Substitutions in a minibinder against a BrnT family toxin

The surface covered by the binder ran from the target's N-terminal region, across a largely hydrophobic patch of strands and adjoining loops, to its C-terminal segment. The target was a BrnT family toxin from Phenylobacterium sp., and the binder was a 70-residue design that approached it with two helices. All complexes were modeled, so both structures and binding outcomes are predictions rather than measurements.

Target sequence: MSEQETSYFEWDEGKAELNLRKHGISFDDAAYALLGLALTQESSGYEETRFTSICIAEGRLIVVVWTPRDGAIRIISARAARTNERKQYDQAIGRSASARHIGLAKGRPTIG

Starting binder sequence: QLLPGLGPENLKEYESIVEYLKKELRELFRRYRERRRRGESTEEEAQEIVEVIQQIQYYNILIYLIKQQQ

This is the structural model for those sequences.
Amino acid sequence: MSEQETSYFEWDEGKAELNLRKHGISFDDAAYALLGLALTQESSGYEETRFTSICIAEGRLIVVVWTPRDGAIRIISARAARTNERKQYDQAIGRSASARHIGLAKGRPTIG
Amino acid sequence: QLLPGLGPENLKEYESIVEYLKKELRELFRRYRERRRRGESTEEEAQEIVEVIQQIQYYNILIYLIKQQQ
């Protein structure tokens, strides 16, 4: 385990335990997945700003909800992706192959 | 130019960019924590952190696509 790759993730340990029992997904695996093959969008409908990422963890597609908070990335929940989320992911991956350049014009990466 | 390079020669380049961005992410978190301790605004740093995470994710997509061609 690399401390450098996980040093900025945090979570409530009780919620992590419940999430593992309920969904079979550890928050450690979710944290690793966030920095891998993933797509992120800002979630609406919450009082606090939250982000939802569709990620790969141990060969399966998961959805991680997180927020930057108190000097860390706080992981809120992680669950298996639903059919519509898998379709969204597959479409976005295809779009990224033809997306506009990022970094050349000092632009941000976009998930198309 | 509308398409990123997806040849095998780009694989090492994109992997290096991901590692650089991870180092940038660590520095952003350090700055975020320092400003938090000082009672200063951290909204700009939080925004930059999200953007860097999305950049890492984008380059990982490019790496994935290159590997799919092999």

At the start, binder helix 1 lay against target Tyr8 and the Asp70–Ile73 stretch. Helix 2 crossed target Pro68, Trp66, Phe51 and Leu34–Thr40, ending near Ile93. Every substitution was in the binder, and each mutant was compared with the template, the best design up to that point.

1. The helix 2 substitutions I53L, Y58Q and Y59V were together predicted to diminish binding. Binder Ile53 had packed against target Trp66 and Ile73, whereas leucine reached only Trp66. Gln58 gave up the tyrosine's contact with target Pro109, and Val59 merely grazed target Ile111. Reduced hydrophobic packing was a likely cause, though no single substitution could be blamed.

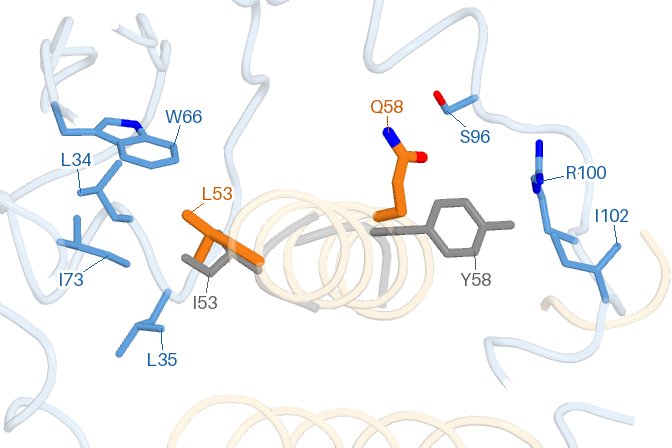
I53L and Y58Q near target Trp66, Ile73 and Ile102, with old side chains in gray, new ones in orange and target residues in blue. Dashes in these pictures mark polar contacts in a single prediction; the text counts only contacts that most of the models share.

2. Y64L, near the end of helix 2, gave a much poorer predicted binder. The tyrosine had rested on target Leu37, and with leucine in its place the complex could not be modeled with confidence. Since this was the only change, the broad aromatic side chain probably supplied packing that a shorter aliphatic one could not.

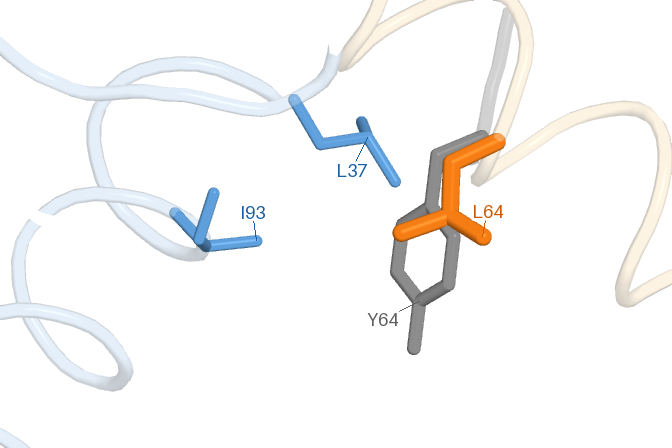
Y64L beside target Leu37 and Ile93.

3. Combining L3T in the N-terminal loop with A46Y and Y58W in helix 2 left predicted binding about the same. Binder position 3 remained peripheral, and Tyr46 met target Pro68 as alanine had. Trp58 exchanged target Pro109 for Ser96 and Ala105, and binder Leu65 also reached Ser96. The larger rings brought no net benefit, and the template was kept.

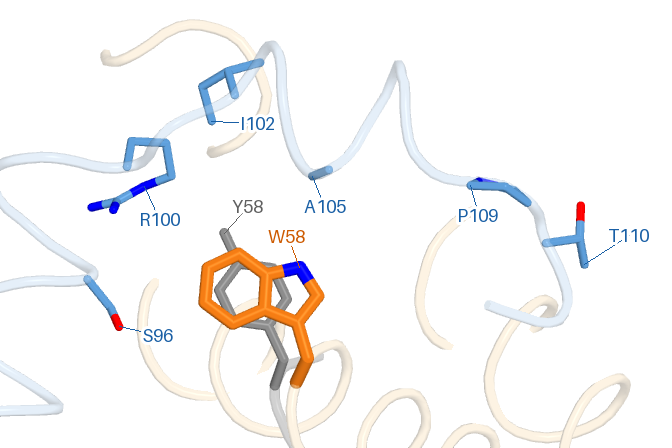
Y58W among target Ser96, Ala105 and Pro109.

4. The mutant carrying P4V, R26L and E51W was neither a better nor a poorer predicted binder. Trp51 in helix 2, replacing a glutamate with no lasting contact, packed along target Gly107–Pro109 and hydrogen-bonded to the backbone of Lys106 and Gly107. Leu26 in helix 1 kept target Tyr8 and added Gln4, while Val4 stayed marginal in the N-terminal loop. The added contacts may have counted for little because the target's tail is flexible.

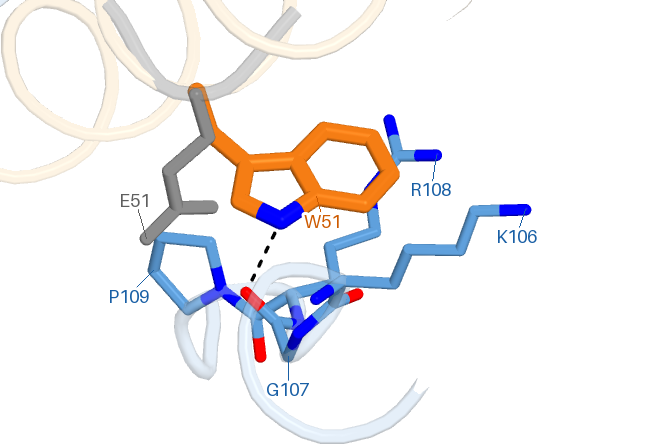
E51W against target Lys106, Gly107, Arg108 and Pro109.

5. T42E, in the loop between the helices, was predicted to boost binding, and this mutant became the template. Threonine had made no persistent contact, and glutamate only brushed target Gly71. However, binder Tyr32 gained a hydrogen bond to the backbone of target Arg69. The benefit may therefore have been indirect, through the seating of helix 1.

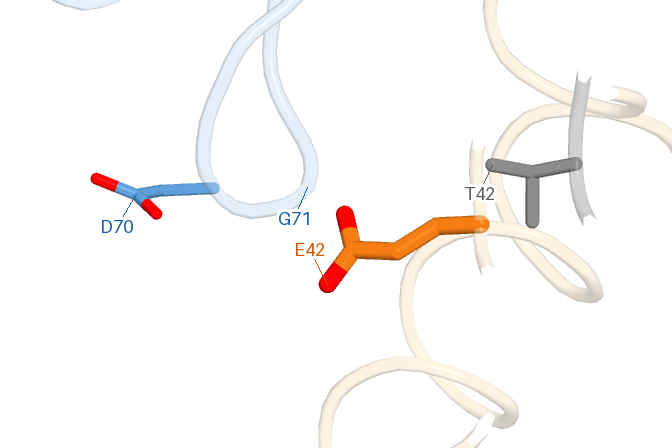
T42E near target Asp70 and Gly71.

6. Predicted binding was greatly diminished by L25F and R36K in helix 1 together with V50Y in helix 2. Binder Val50 had fitted against target Phe51, Trp66 and Pro68, but tyrosine kept only Phe51 and turned toward Thr40 and Gln41. The binder shifted, and its Ile53 and Gln54 lost target Ile73 and Thr40, respectively. Phe25 added target Ile73 to its Tyr8 contact, and Lys36 preserved the salt bridge to target Asp70. Crowding at position 50 was a plausible cause, although it was not tested alone.

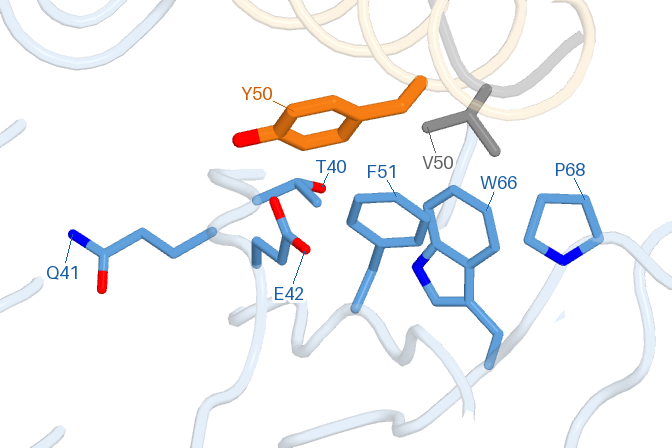
V50Y with target Thr40, Gln41, Phe51, Trp66 and Pro68.

7. L2F and L6Q in the N-terminal loop, with Q57K in helix 2, produced a far poorer predicted binder for which no reliable placement was found. In the template, Leu2 had no stable contact and Leu6 leaned on target Arg100. Binder Gln57 had packed on target Ala38 and hydrogen-bonded to Thr40 and the Leu34 backbone. An amide both donates and accepts hydrogen bonds, whereas lysine only donates and brings a charge, making Q57K the likeliest of the three to have caused the loss.

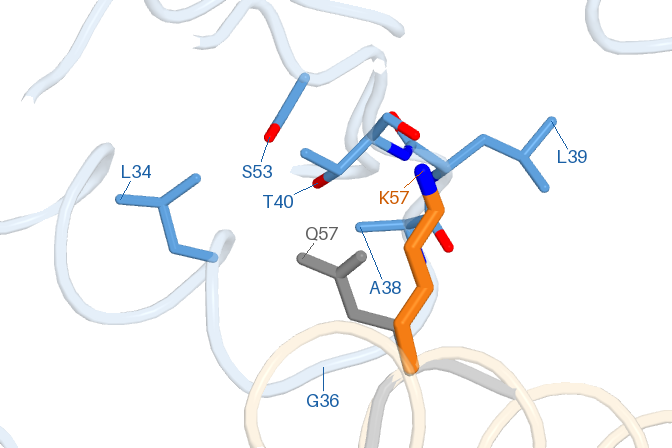
Q57K, laid onto the earlier design's pose, near target Leu34, Ala38 and Thr40.

8. R36G, late in helix 1, made little difference to predicted binding. It removed the salt bridge and packing with target Asp70, and binder Arg33 and Val50 lost hold of target Gly71 and Pro68, respectively. Meanwhile, binder Leu6 and Leu65 picked up target Ala97 and Ile93. The salt bridge appeared dispensable, as ion pairs exposed to water often are.

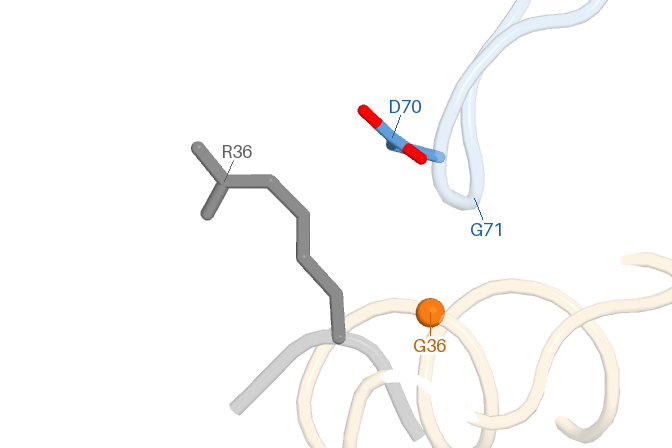
R36G beside target Asp70 and Gly71.

9. Reversing a charge in helix 1 with R26E also left predicted binding essentially unchanged. The arginine's packing on target Tyr8 disappeared, and the glutamate lay near the like-charged target Glu5, while binder Tyr20 gained a contact with target Ile111. Position 26 seemed tolerant, perhaps because solvent screened the repulsion.

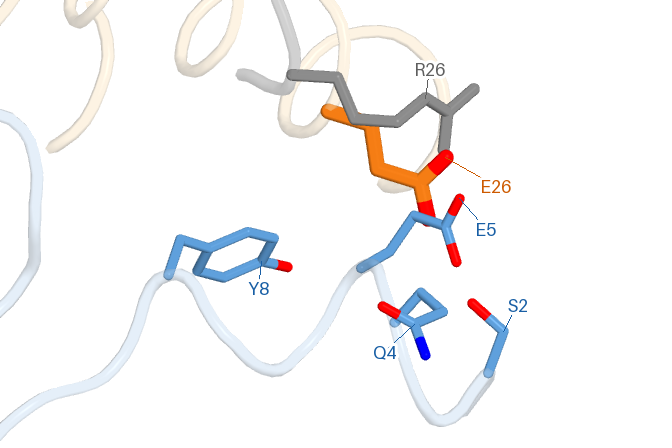
R26E near target Gln4, Glu5 and Tyr8.

10. A46L, early in helix 2, was predicted to diminish binding. Leucine packed on target Pro68 as alanine had, but binder Tyr32 lost its hydrogen bond to the target Arg69 backbone, the bond that had appeared with T42E. Size alone was an incomplete explanation, since tyrosine had been tolerated here in mutant 3, albeit with other substitutions and before that bond existed.

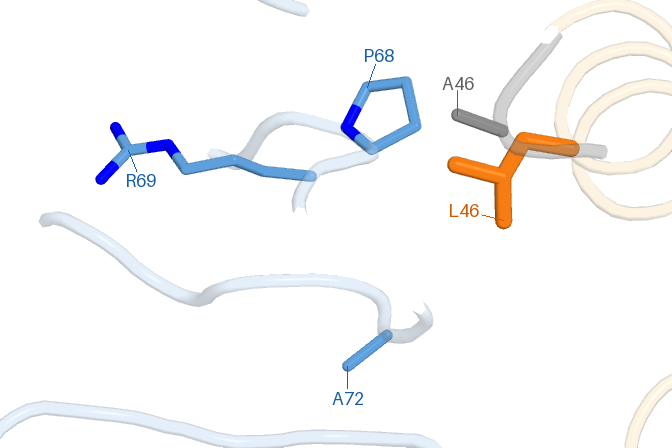
A46L with target Pro68, Arg69 and Ala72.

11. On its own, R36K gave an equivalent predicted binder. Lysine reproduced the arginine's packing and salt bridge with target Asp70 from helix 1. This suggested that the large loss in mutant 6 had come from L25F, V50Y or their combination.

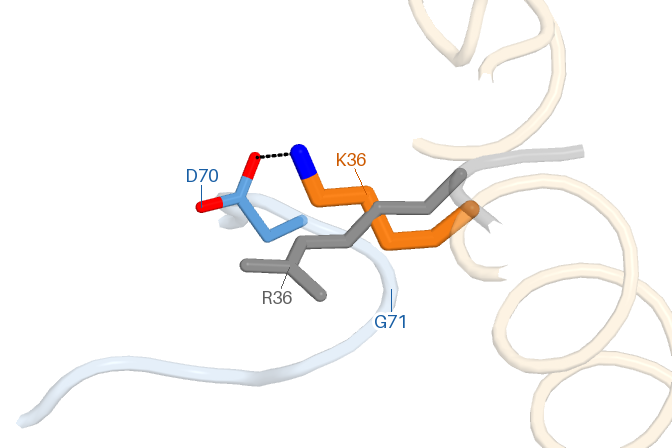
R36K next to target Asp70 and Gly71.

12. A better predicted binder, adopted as the template, came from R26K and F29R in helix 1 with V52I in helix 2. Arg29 retained the phenylalanine's packing on target Tyr8, Gly71 and Ala72, gave up Ile73, and hydrogen-bonded to the Ser7 backbone. Lys26 stayed on target Tyr8, and position 52 remained out of contact. As the binder moved, its Lys22, Tyr32 and Ile49 gained packing on target Leu35, Asp70 and Pro68, respectively, while Tyr32 and Arg33 lost hydrogen bonds to the target backbone. Arginine's long stem and polar tip may have suited this partly polar site, but its contribution was not isolated.

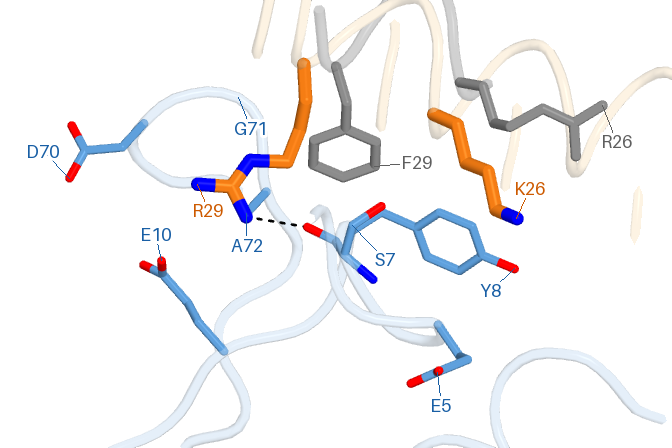
F29R and R26K near target Ser7, Tyr8, Glu10, Gly71 and Ala72.

13. The helix 2 substitutions I53V, Q54L and L65H were predicted to boost binding further and were carried into the template. Val53 kept target Trp66 and Ile73 and added Leu35. Leu54 packed on target Thr40, which glutamine had by then only skimmed, and His65 traded packing on target Ser96 for a hydrogen bond to the Ile93 backbone. Binder Gln57 lost a bond to the target Thr40 backbone. Valine, like isoleucine but unlike the leucine of mutant 1, is β-branched, a shape that may fit this patch, although the gain belonged to the three changes jointly.

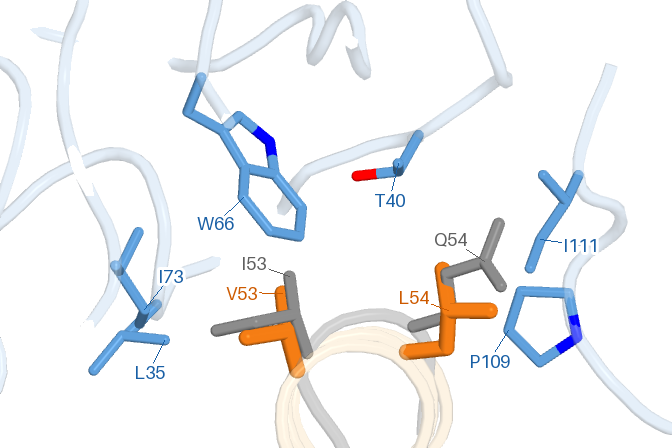
I53V and Q54L with target Leu35, Thr40, Trp66 and Ile73.

14. L21G, A46S and Q68L had no appreciable effect on predicted binding. Binder positions 21, in helix 1, and 68, at the end of helix 2, stayed clear of the target. Ser46 maintained the contact with target Pro68, and binder Leu25 gained one with target Leu35. Serine was apparently close enough to alanine in size to serve in its place.

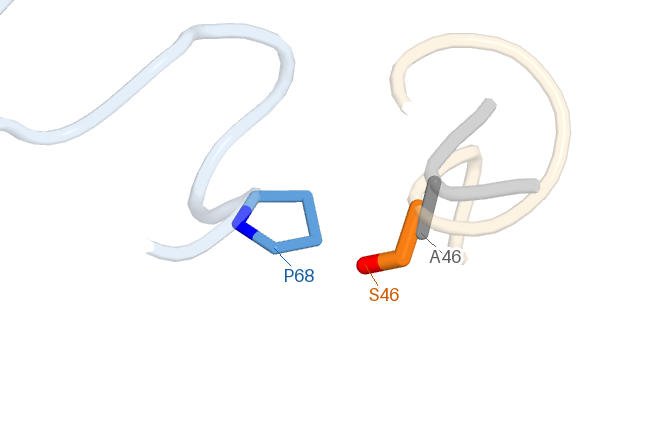
A46S against target Pro68.

15. With Y20D, A46S and Q55K, predicted binding again matched that of the template. Ser46 packed on target Pro68 as before. Binder positions 20 in helix 1 and 55 in helix 2 had no sustained target contact before or after, which probably explained why they accepted charges.

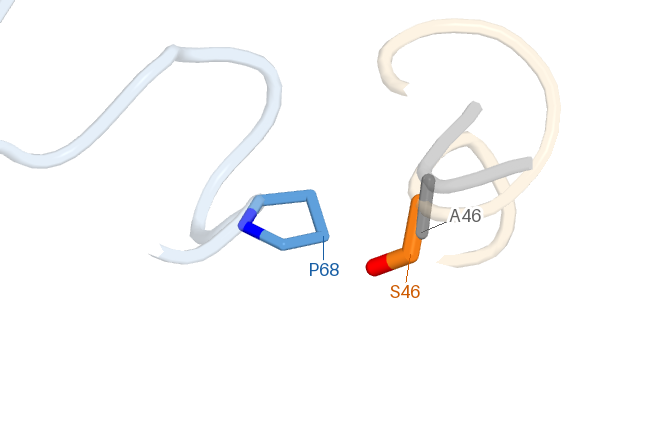
A46S beside target Pro68.

16. E43D in the connecting loop, with I49A and Q55F in helix 2, yielded a poorer predicted binder. Binder Ile49 had covered target Pro68, Gly71 and Ala72, whereas alanine met only Ile73 in a shifted complex. Asp43, unlike the glutamate, reached the target and hydrogen-bonded to the backbone of Asp70 and Gly71, but this placed its charge near that of Asp70. Phe55 made no stable contact. Lost packing, repulsion or both could have outweighed the new bonds.

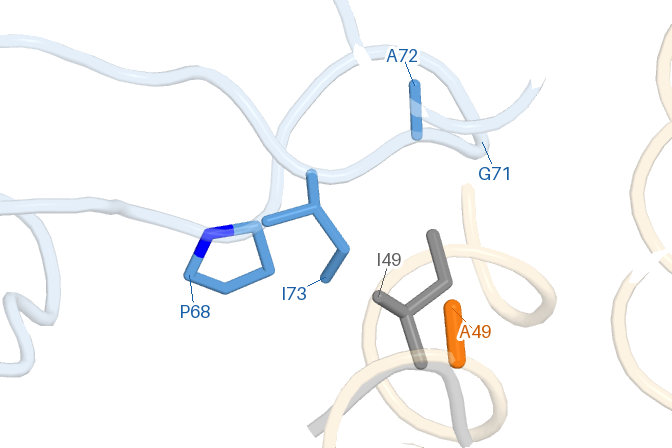
I49A with target Pro68, Gly71, Ala72 and Ile73.

17. L3Q, R29L and E51D were likewise predicted to diminish binding. In the current template, Arg29 of helix 1 formed a salt bridge with target Glu10 and hydrogen bonds to the backbone of Ser7 and Asp70. Leucine could offer only packing, on Tyr8 and Ala72. The binder moved, and its Tyr32 lost target Asp70, although its Arg36 regained a salt bridge there. In the N-terminal loop, Gln3 lost leucine's contact with target Ile102, while Asp51 in helix 2 stayed off the target. The result was consistent with a role for arginine's polar tip, without proving it.

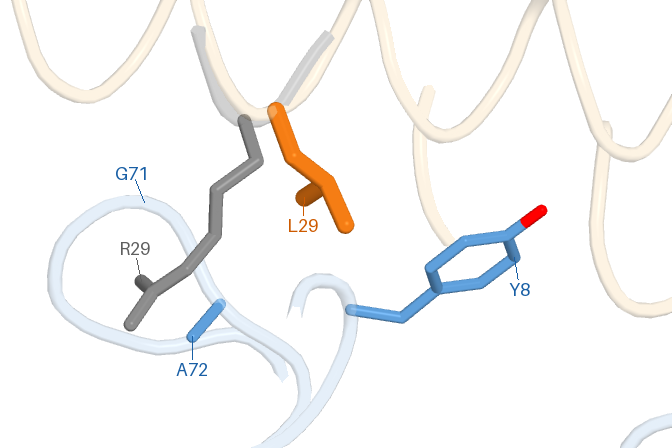
R29L near target Tyr8, Gly71 and Ala72, with the old binder laid onto the new pose.

18. The mutant with N10M, L28I and A46S was a comparable predicted binder. In helix 1, position 10 remained away from the target, and Ile28 packed on target Gly71, which leucine had only grazed. Ser46 again rested on target Pro68. The small gain in contact seemed too slight to matter.

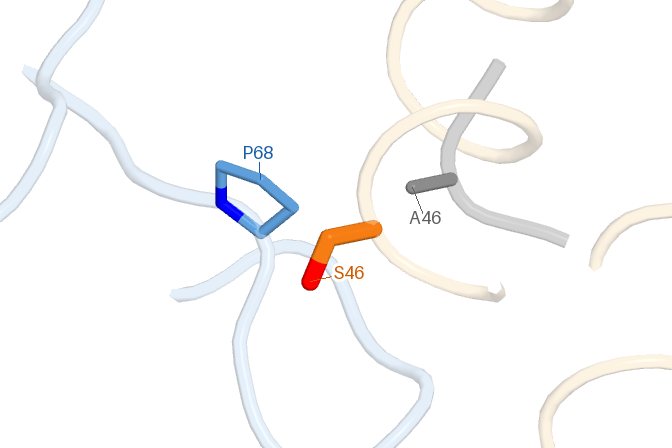
A46S in contact with target Pro68.

19. Y20D, L28I and E43A neither boosted nor diminished predicted binding. Asp20 in helix 1 and Ala43 in the connecting loop had no lasting contacts, like the residues they replaced, and Ile28 only brushed target Gly71. Binder Arg29 lost its hydrogen bond to the target Ser7 backbone, suggesting that this particular bond was not essential.

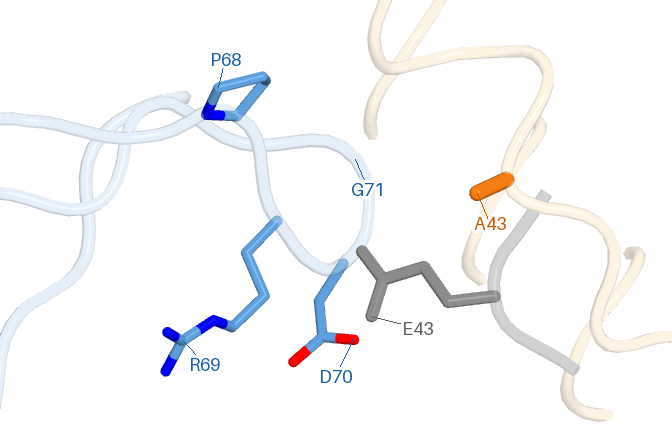
E43A near target Pro68, Arg69, Asp70 and Gly71.

The best design overall was mutant 13, which carried R26K, F29R, T42E, V52I, I53V, Q54L and L65H. It was a far better predicted binder than the starting design, and its interface was modeled with confidence.

Final binder sequence: QLLPGLGPENLKEYESIVEYLKKELKELRRRYRERRRRGESEEEEAQEIVEIVLQIQYYNILIYHIKQQQ

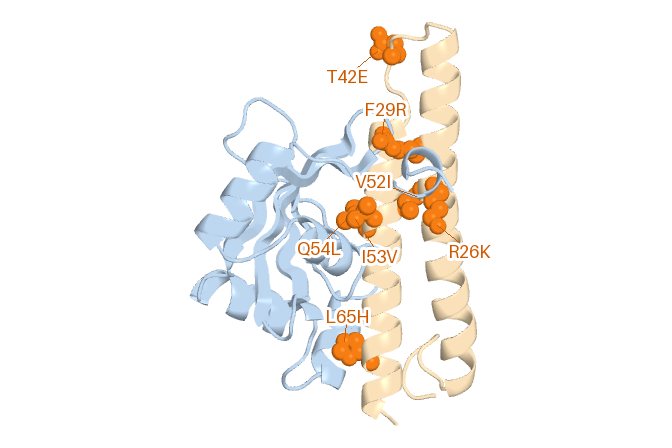
The final complex, with the target in pale blue, the binder in pale orange and side chains that differ from the start as orange spheres.

Against this target, the predictions favored a closely fitted hydrophobic face on helix 2. Binder Ile49, Val50 and a β-branched residue at 53 covered the patch formed by target Leu35, Phe51, Trp66, Pro68 and Ile73, with Leu54 on Thr40 and alanine or serine at 46 beside Pro68. Farther along, binder Gln57, Asn60 and His65 supplied hydrogen bonds to the target backbone at Leu34–Gly36 and Ile93, while Ile61 and the aromatic Tyr64 packed on target Leu37 and Ile93.

On helix 1, the predictions favored side chains that both pack and make polar contacts: Arg29 between target Ser7, Glu10 and Asp70, and Tyr32 at target Asp70. Glutamate was preferred to threonine at loop position 42. Binder positions 26 and 36 were permissive, and extra contacts with the target's tail brought no evident gain.

The clearest substitutions to avoid were Y64L and A46L, each unfavorable alone in the models. V50Y, Q57K, I53L, I49A, E43D and R29L were also suspect, although each was seen only in combination with other changes.